Interviewer: The target is a phosphotransferase from Micrococcales, possibly just one domain of it.

Target sequence: MVEYVEGTLAMDQSPLGNDDLRRVGRMIREIHDASEATVIANPGGWKMLLPAENPDLMCHNDLAPWNLIMGERWVFIDWDGAGPSTRLWDLAYAAQSFGQLVHGQPVAEAAIRLGAFADGYAADDSLRKALPAAMAKRATAMFNLLKSSNETGFQPWAAMYLNGHGDHWRTAAEYVAHNQEAWAHALVQR

Starting binder: MKKTIEVLWTLSARKKDSPYGIYVVIDIVSEDYAEEAEKFLEKLKENFEKHGFDAEVSSRWVVKE

The two are predicted to dock like this:
Amino acid sequence: MVEYVEGTLAMDQSPLGNDDLRRVGRMIREIHDASEATVIANPGGWKMLLPAENPDLMCHNDLAPWNLIMGERWVFIDWDGAGPSTRLWDLAYAAQSFGQLVHGQPVAEAAIRLGAFADGYAADDSLRKALPAAMAKRATAMFNLLKSSNETGFQPWAAMYLNGHGDHWRTAAEYVAHNQEAWAHALVQR
Amino acid sequence: MKKTIEVLWTLSARKKDSPYGIYVVIDIVSEDYAEEAEKFLEKLKENFEKHGFDAEVSSRWVVKE
Repeated sequence: MVEYVEGTLAMDQSPLGNDDLRRVGRMIREIHDASEATVIANPGGWKMLLPAENPDLMCHNDLAPWNLIMGERWVFIDWDGAGPSTRLWDLAYAAQSFGQLVHGQPVAEAAIRLGAFADGYAADDSLRKALPAAMAKRATAMFNLLKSSNETGFQPWAAMYLNGHGDHWRTAAEYVAHNQEAWAHALVQR
Repeated sequence: MKKTIEVLWTLSARKKDSPYGIYVVIDIVSEDYAEEAEKFLEKLKENFEKHGFDAEVSSRWVVKE
């Protein structure tokens, strides 16, 4: 049973500052560390829309400001997409979302937010090196999911594609991919 | 369509010693592998407990249309 949690969604407030982003990163790290599994079982099949290669832990898979309640406690909600993934693949979505790596954002400010998030997670050098390309790949995968779903009529993704989400993910994927050097520098330069 | 009865397995976990509180819910719907689902979630629960979470595994019947 999910206990009622008082607070407001992070997306419904002012953008998170760098200290808040460090806190989110730390929170996600604690969840990831606890969710490691020796063997990923497939009891009845996992319904992974954007599956990771070689999954080794259970992840939320939609860590974002629209799924974080901020109150006396901070709580991630809406675990409907939870399932096997990797730290890198889950972080590629979370870092892009919480860092606001989207069209129109000043790149230097987005890079600072990305750095704060990664610092809070205590991402090691391997994760930091891989994260820029993984963010671009995951944003592109999300756009491709929406686009292909629109072509086949697969709901609810087809409706989302037409209702602005297709344009959102297309431009986000372009933004992230075009600025990978900025992400890499921010992640290395701690 | 023929209705089926499935078991929904839930792992819920909370870390109450954390300065910001964490709440995790992971759901598995088992069709033919209920014992495997339970064993997997019990292993995961043990790992959450090792990391300072209070965790529970539970199940309930659901009707699938």

Designer: All structures and outcomes here are computed predictions, untested by experiment.

Interviewer: The first step is Y20->G. The binder's loop residue Y20 rests on target R23, R26 and M27 and hydrogen-bonds to E30. Is affinity likely to rise or fall?

Designer: Likely neither. Glycine only grazes the target, so the tyrosine's contacts seem dispensable. The parent sequence, our best so far, stays.

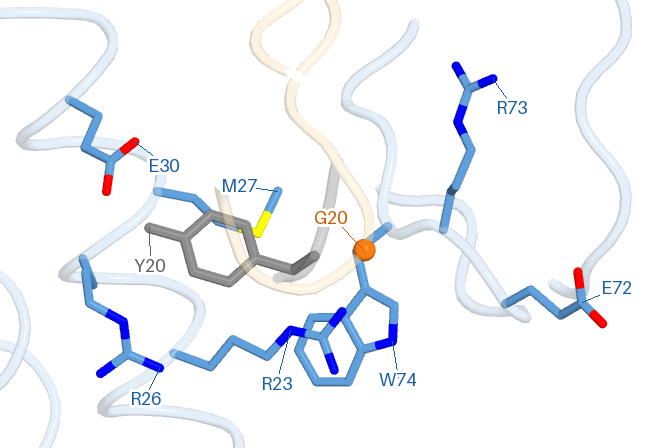
Y20->G near target R23, R26, M27 and E30, with the old side chain gray, the new orange and target residues blue. Only one of the repeated predictions is pictured each time, with dashes for its possible hydrogen bonds; the discussion ignores those that don't recur across predictions.

Interviewer: Does F53->Y, at a binder loop residue touching target A34, make a weaker binder?

Designer: Yes, weaker in the prediction, so it is dropped. Tyrosine keeps that contact and adds a hydrogen bond to the backbone of target E30. The contacts don't explain the loss, though partly burying a hydroxyl may be costly.

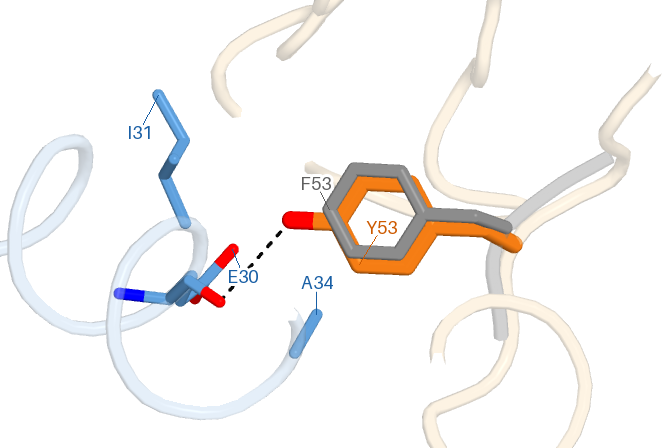
F53->Y beside target E30, I31 and A34.

Interviewer: Next, Y20->D comes with V25->M, in the binder's second strand against target W79. Better, worse or a tie?

Designer: A predicted tie, so neither is kept. Aspartate forms a salt bridge with target R26, and M25 has a backbone hydrogen bond to W79. These may merely offset lost packing.

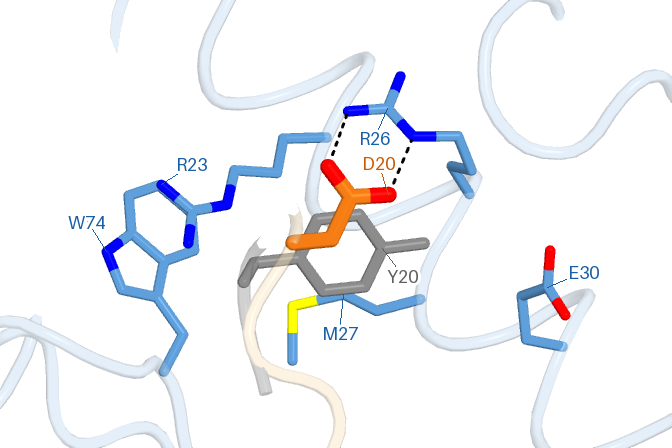
Y20->D near target R23, R26 and E30.

Interviewer: Would it bind better or worse with G21->R and L44->N? The binder's G21 grazes target M27, R73 and W74, and its helix residue L44 lies against S35.

Designer: Far worse, by prediction, with no reliable bound structure, and both are discarded. Arginine might repel target R73, or asparagine might spoil hydrophobic packing; I can't separate them.

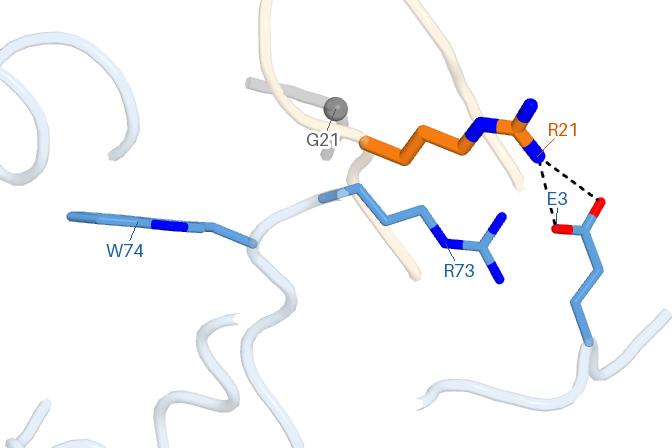
G21->R near target E3, R73 and W74.

Interviewer: Take R14->Y with Y20->F. R14, in the binder's first strand, makes a salt bridge with target E3. Up, down or flat?

Designer: Modelled binding is flat, so the parent sequence stands. Y14 leans on target R73, while F20 retains the ring's packing and has a backbone hydrogen bond to W74. Neither the salt bridge nor the hydroxyl looks essential.

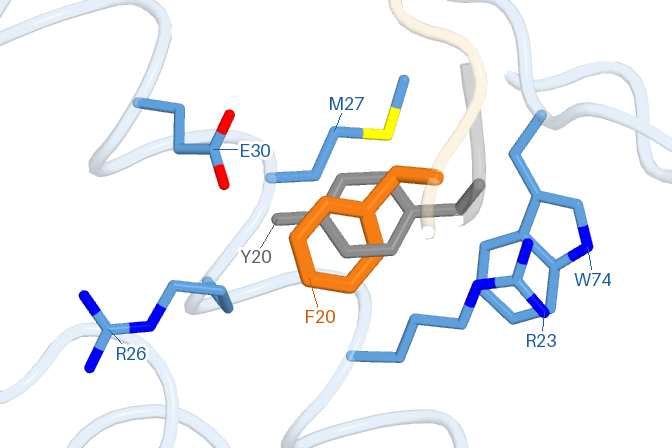
Y20->F beside target R23, R26, M27, E30 and W74.

Interviewer: The binder's helix residue A37 has no consistent target contact. Is A37->E likely to gain or lose affinity?

Designer: Affinity probably holds, and we leave it out. Glutamate only brushes target N42, presumably too peripheral to matter.

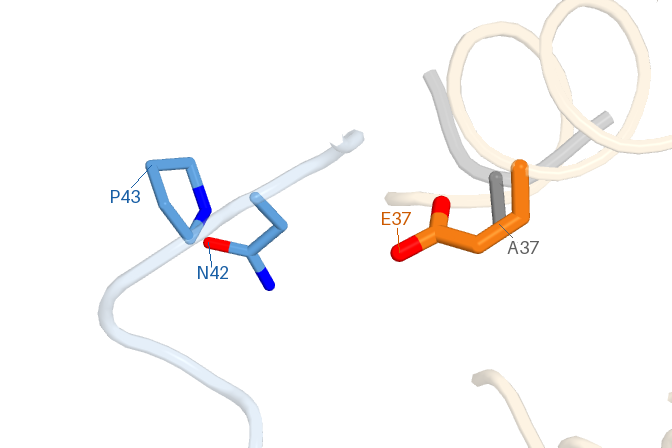
A37->E near target N42 and P43.

Interviewer: Does Y20->T, replacing the ring beside target R23, R26, M27 and E30, weaken binding?

Designer: It is predicted to be equivalent, and isn't kept. Threonine scarcely reaches target R23, M27 and W74, again suggesting a tolerant position.

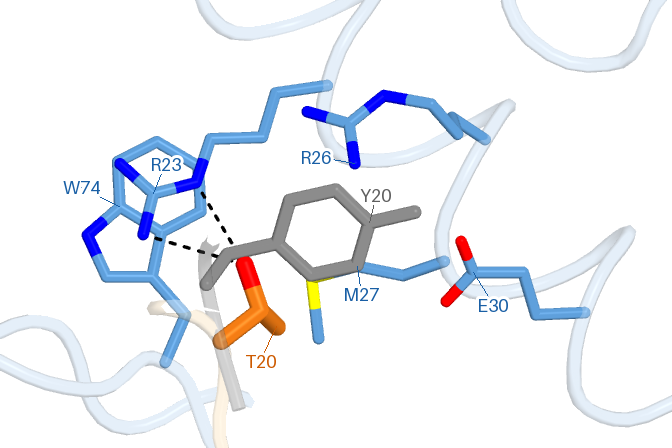
Y20->T near target R23, M27 and W74.

Interviewer: How would you rate K15->R with F48->V? The binder's K15 pairs with target E30, and F48, in its helix, sits against A34 and S35.

Designer: Far worse in the model, which finds no convincing placement, so both go. Arginine preserves the charge while valine removes a ring, making valine my suspect, but this step can't establish that.

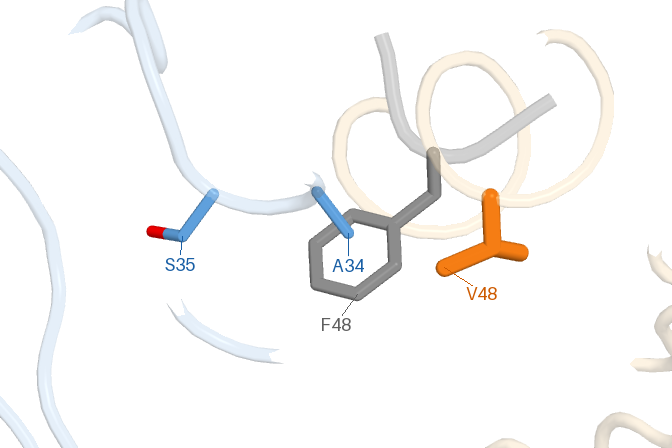
F48->V beside target A34 and S35.

Interviewer: Would F48->L alone, against those same target residues, bind better or worse?

Designer: Far worse, the prediction says, again without a dependable complex, so F48 stays. Hydrophobicity alone seems insufficient. A flat ring may be needed to cover the small side chains on this target helix.

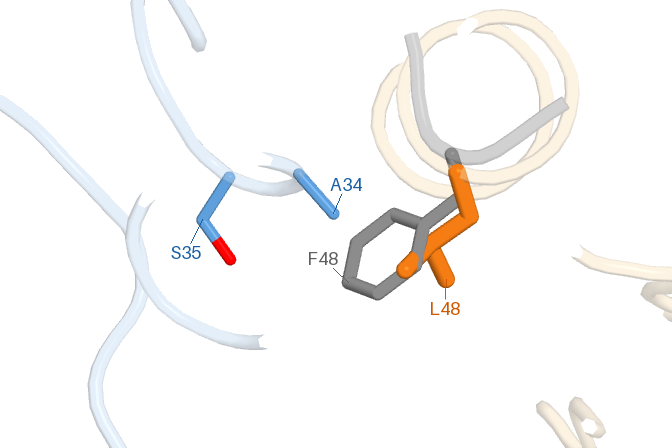
F48->L beside target A34 and S35.

Interviewer: The binder's helix residue H51 touches target D33 and A34 and hydrogen-bonds to D33's backbone. With H51->D, up, down or flat?

Designer: Predicted binding is sharply down, with no trustworthy arrangement, and it is rejected. Aspartate probably can't donate that hydrogen bond, and it brings negative charge toward target D33.

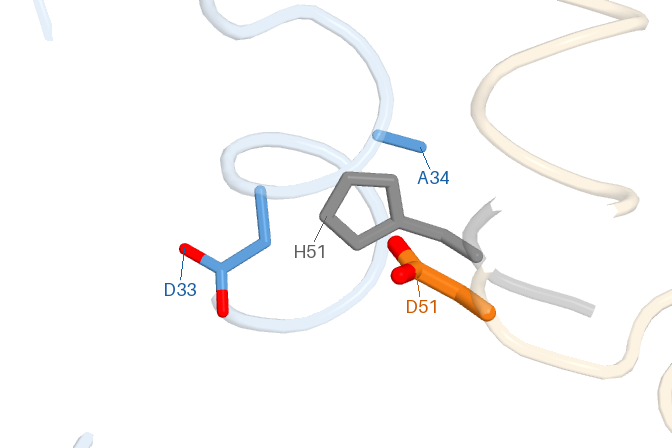
H51->D beside target D33 and A34.

Interviewer: Now G21->L and I22->L, in the binder's second strand. G21 has only glancing contacts, while I22 meets target M27, E30 and I31. Gain or loss?

Designer: A likely gain, and this becomes the parent sequence. L21 lies against target R73 and V75 and pairs backbones with W74, while L22 keeps the same partners. Binder Y23 also gains a backbone hydrogen bond to target W79. The strand may sit more snugly, though neither change gets sole credit.

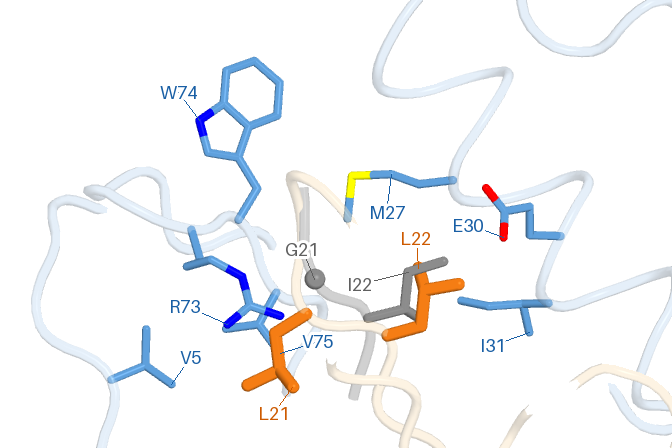
G21->L and I22->L among target M27, E30, I31, R73, W74 and V75.

Interviewer: Further along that strand, I28 now touches target P43 and W46. Does I28->L weaken binding?

Designer: It is predicted to be stronger, in fact, and is carried forward. Leucine has the same partners, so local contacts don't explain it. Elsewhere, binder P19 gains packing on target R23 and a backbone bond with W74, while binder E36 loses a hydrogen bond to N42. The different branching may subtly reseat the strand.

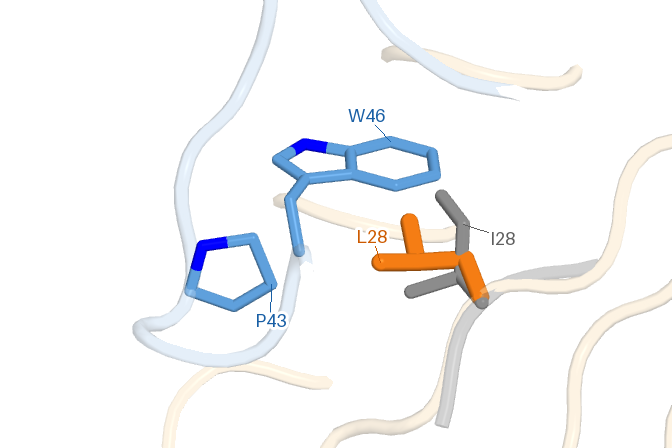
I28->L against target P43 and W46.

Interviewer: Then P19->D, at that loop position, with L41->F, at a binder helix position lacking steady target contact. Better, worse or tied?

Designer: Better, as computed, and both join the parent sequence. D19 keeps proline's contacts, F41 just brushes target W46, and binder D17 gains a backbone hydrogen bond to R73. Aspartate may suit the arginine-rich surroundings, or phenylalanine may firm up the binder's core.

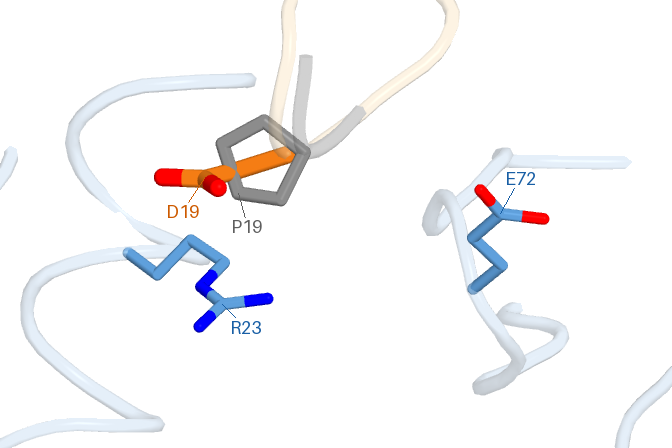
P19->D near target R23 and E72.

Interviewer: Better or worse after L21->T and Y23->P? Binder L21 engages target W74 and V75; Y23 lies against V2, V75 and W79, with a backbone bond to W79.

Designer: Far worse in the prediction, so neither survives. T21 loses the backbone pairing and hardly touches W74. P23 retains the bond to W79 but loses the packing. Proline fits strands poorly, though either change could be responsible.

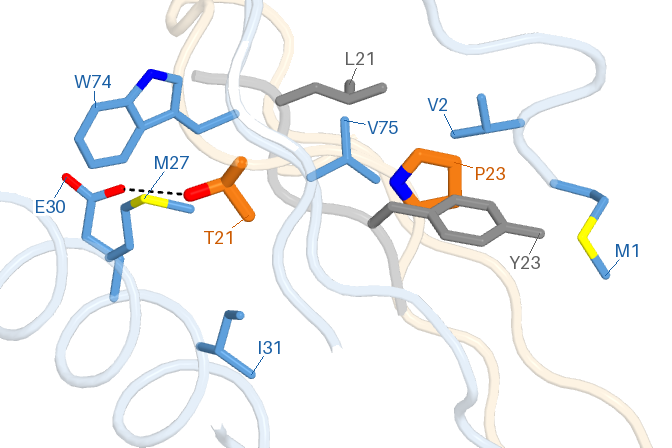
L21->T and Y23->P near target V2, W74 and V75.

Interviewer: What about F48->Y, on the binder ring covering target A34 and S35: up, down or flat?

Designer: Flat, the model suggests, so phenylalanine stays. Tyrosine keeps the packing and hydrogen-bonds to S35, while some strand contacts with target I31 and P43 fade. Set beside leucine, this supports a need for an aromatic ring.

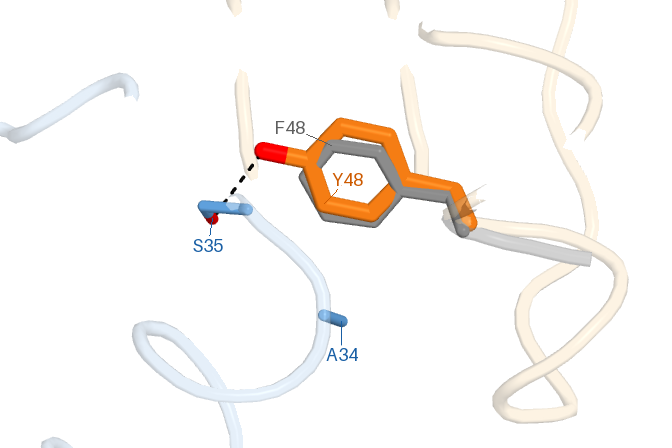
F48->Y against target A34 and S35.

Interviewer: Consider Y20->G with I26->F. Binder Y20 now contacts target R23, M27, E30 and W74, and strand residue I26 contacts W46 and M58. Does affinity gain or lose?

Designer: It probably holds, and the parent sequence is unchanged. Glycine sheds packing, while F26 reaches target M58, C59, W79 and A82. Binder D19 gains a salt bridge with R26 but loses its backbone bond with W74. The gains and losses may cancel.

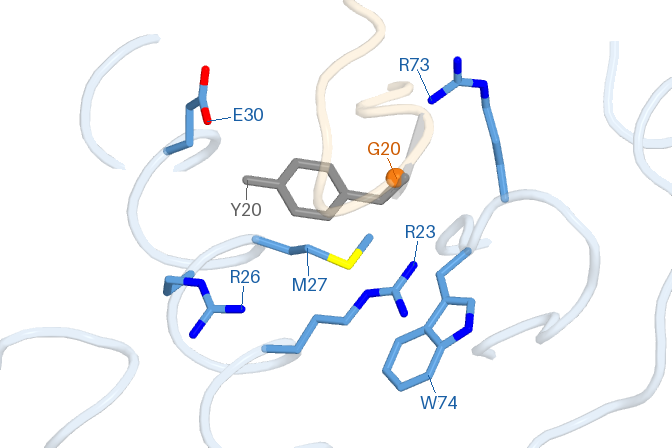
Y20->G near target R23, M27, E30 and W74.

Interviewer: The binder's loop residue S18 skims target E72 and R73. Is S18->P weaker?

Designer: About equal in predicted binding, and not adopted. Proline touches them just as lightly, and binder Y23 loses contact with V75. This loop apparently tolerates the restraint.

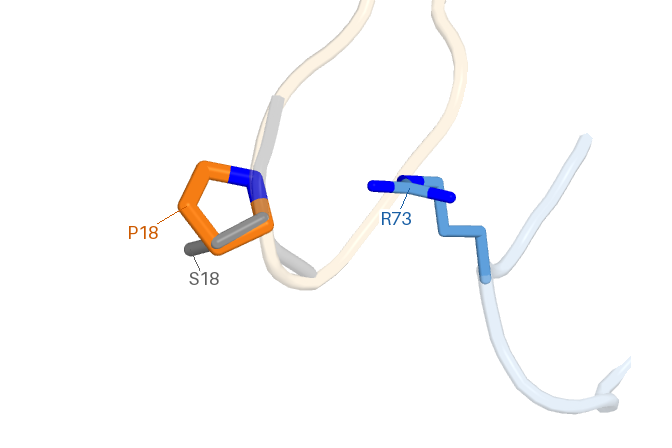
S18->P near target R73.

Interviewer: Which design comes out best overall?

Designer: The one carrying P19->D, G21->L, I22->L, I28->L and L41->F, predicted to bind far better than the start, with a confidently modelled interface.

Final binder: MKKTIEVLWTLSARKKDSDYLLYVVIDLVSEDYAEEAEKFFEKLKENFEKHGFDAEVSSRWVVKE

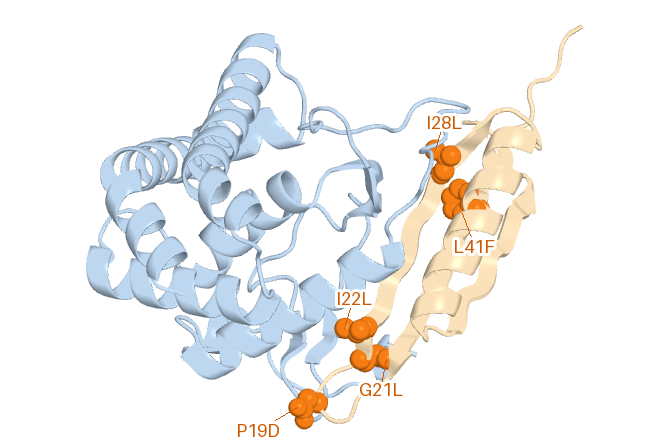
The final complex, with the target pale blue, the binder pale orange and side chains that differ from the start as orange spheres.

Interviewer: So what does this target want from a binder?

Designer: The predictions favor a largely hydrophobic strand at binder positions 21 to 28, with backbone bonds to target W74 and W79. Leucines at 21 and 22 meet target V75, M27 and I31, binder Y23 covers V2, V75 and W79, and leucine at 28 suits P43 and W46.

The binder's helix supplies the other side. F40 sits among target A37, I40, W46 and M58, though it is never varied. Position 48 favors an aromatic ring over target A34 and S35, position 51 histidine over aspartate beside D33, and nearby loop position 53 phenylalanine over tyrosine. Binder positions 18, 20 and 37 look permissive.

The predictions argue against aliphatic residues at 48, negative charge at 51, and the pairs G21->R with L44->N and L21->T with Y23->P. An extra hydrogen bond or salt bridge alone is no reason to expect tighter binding.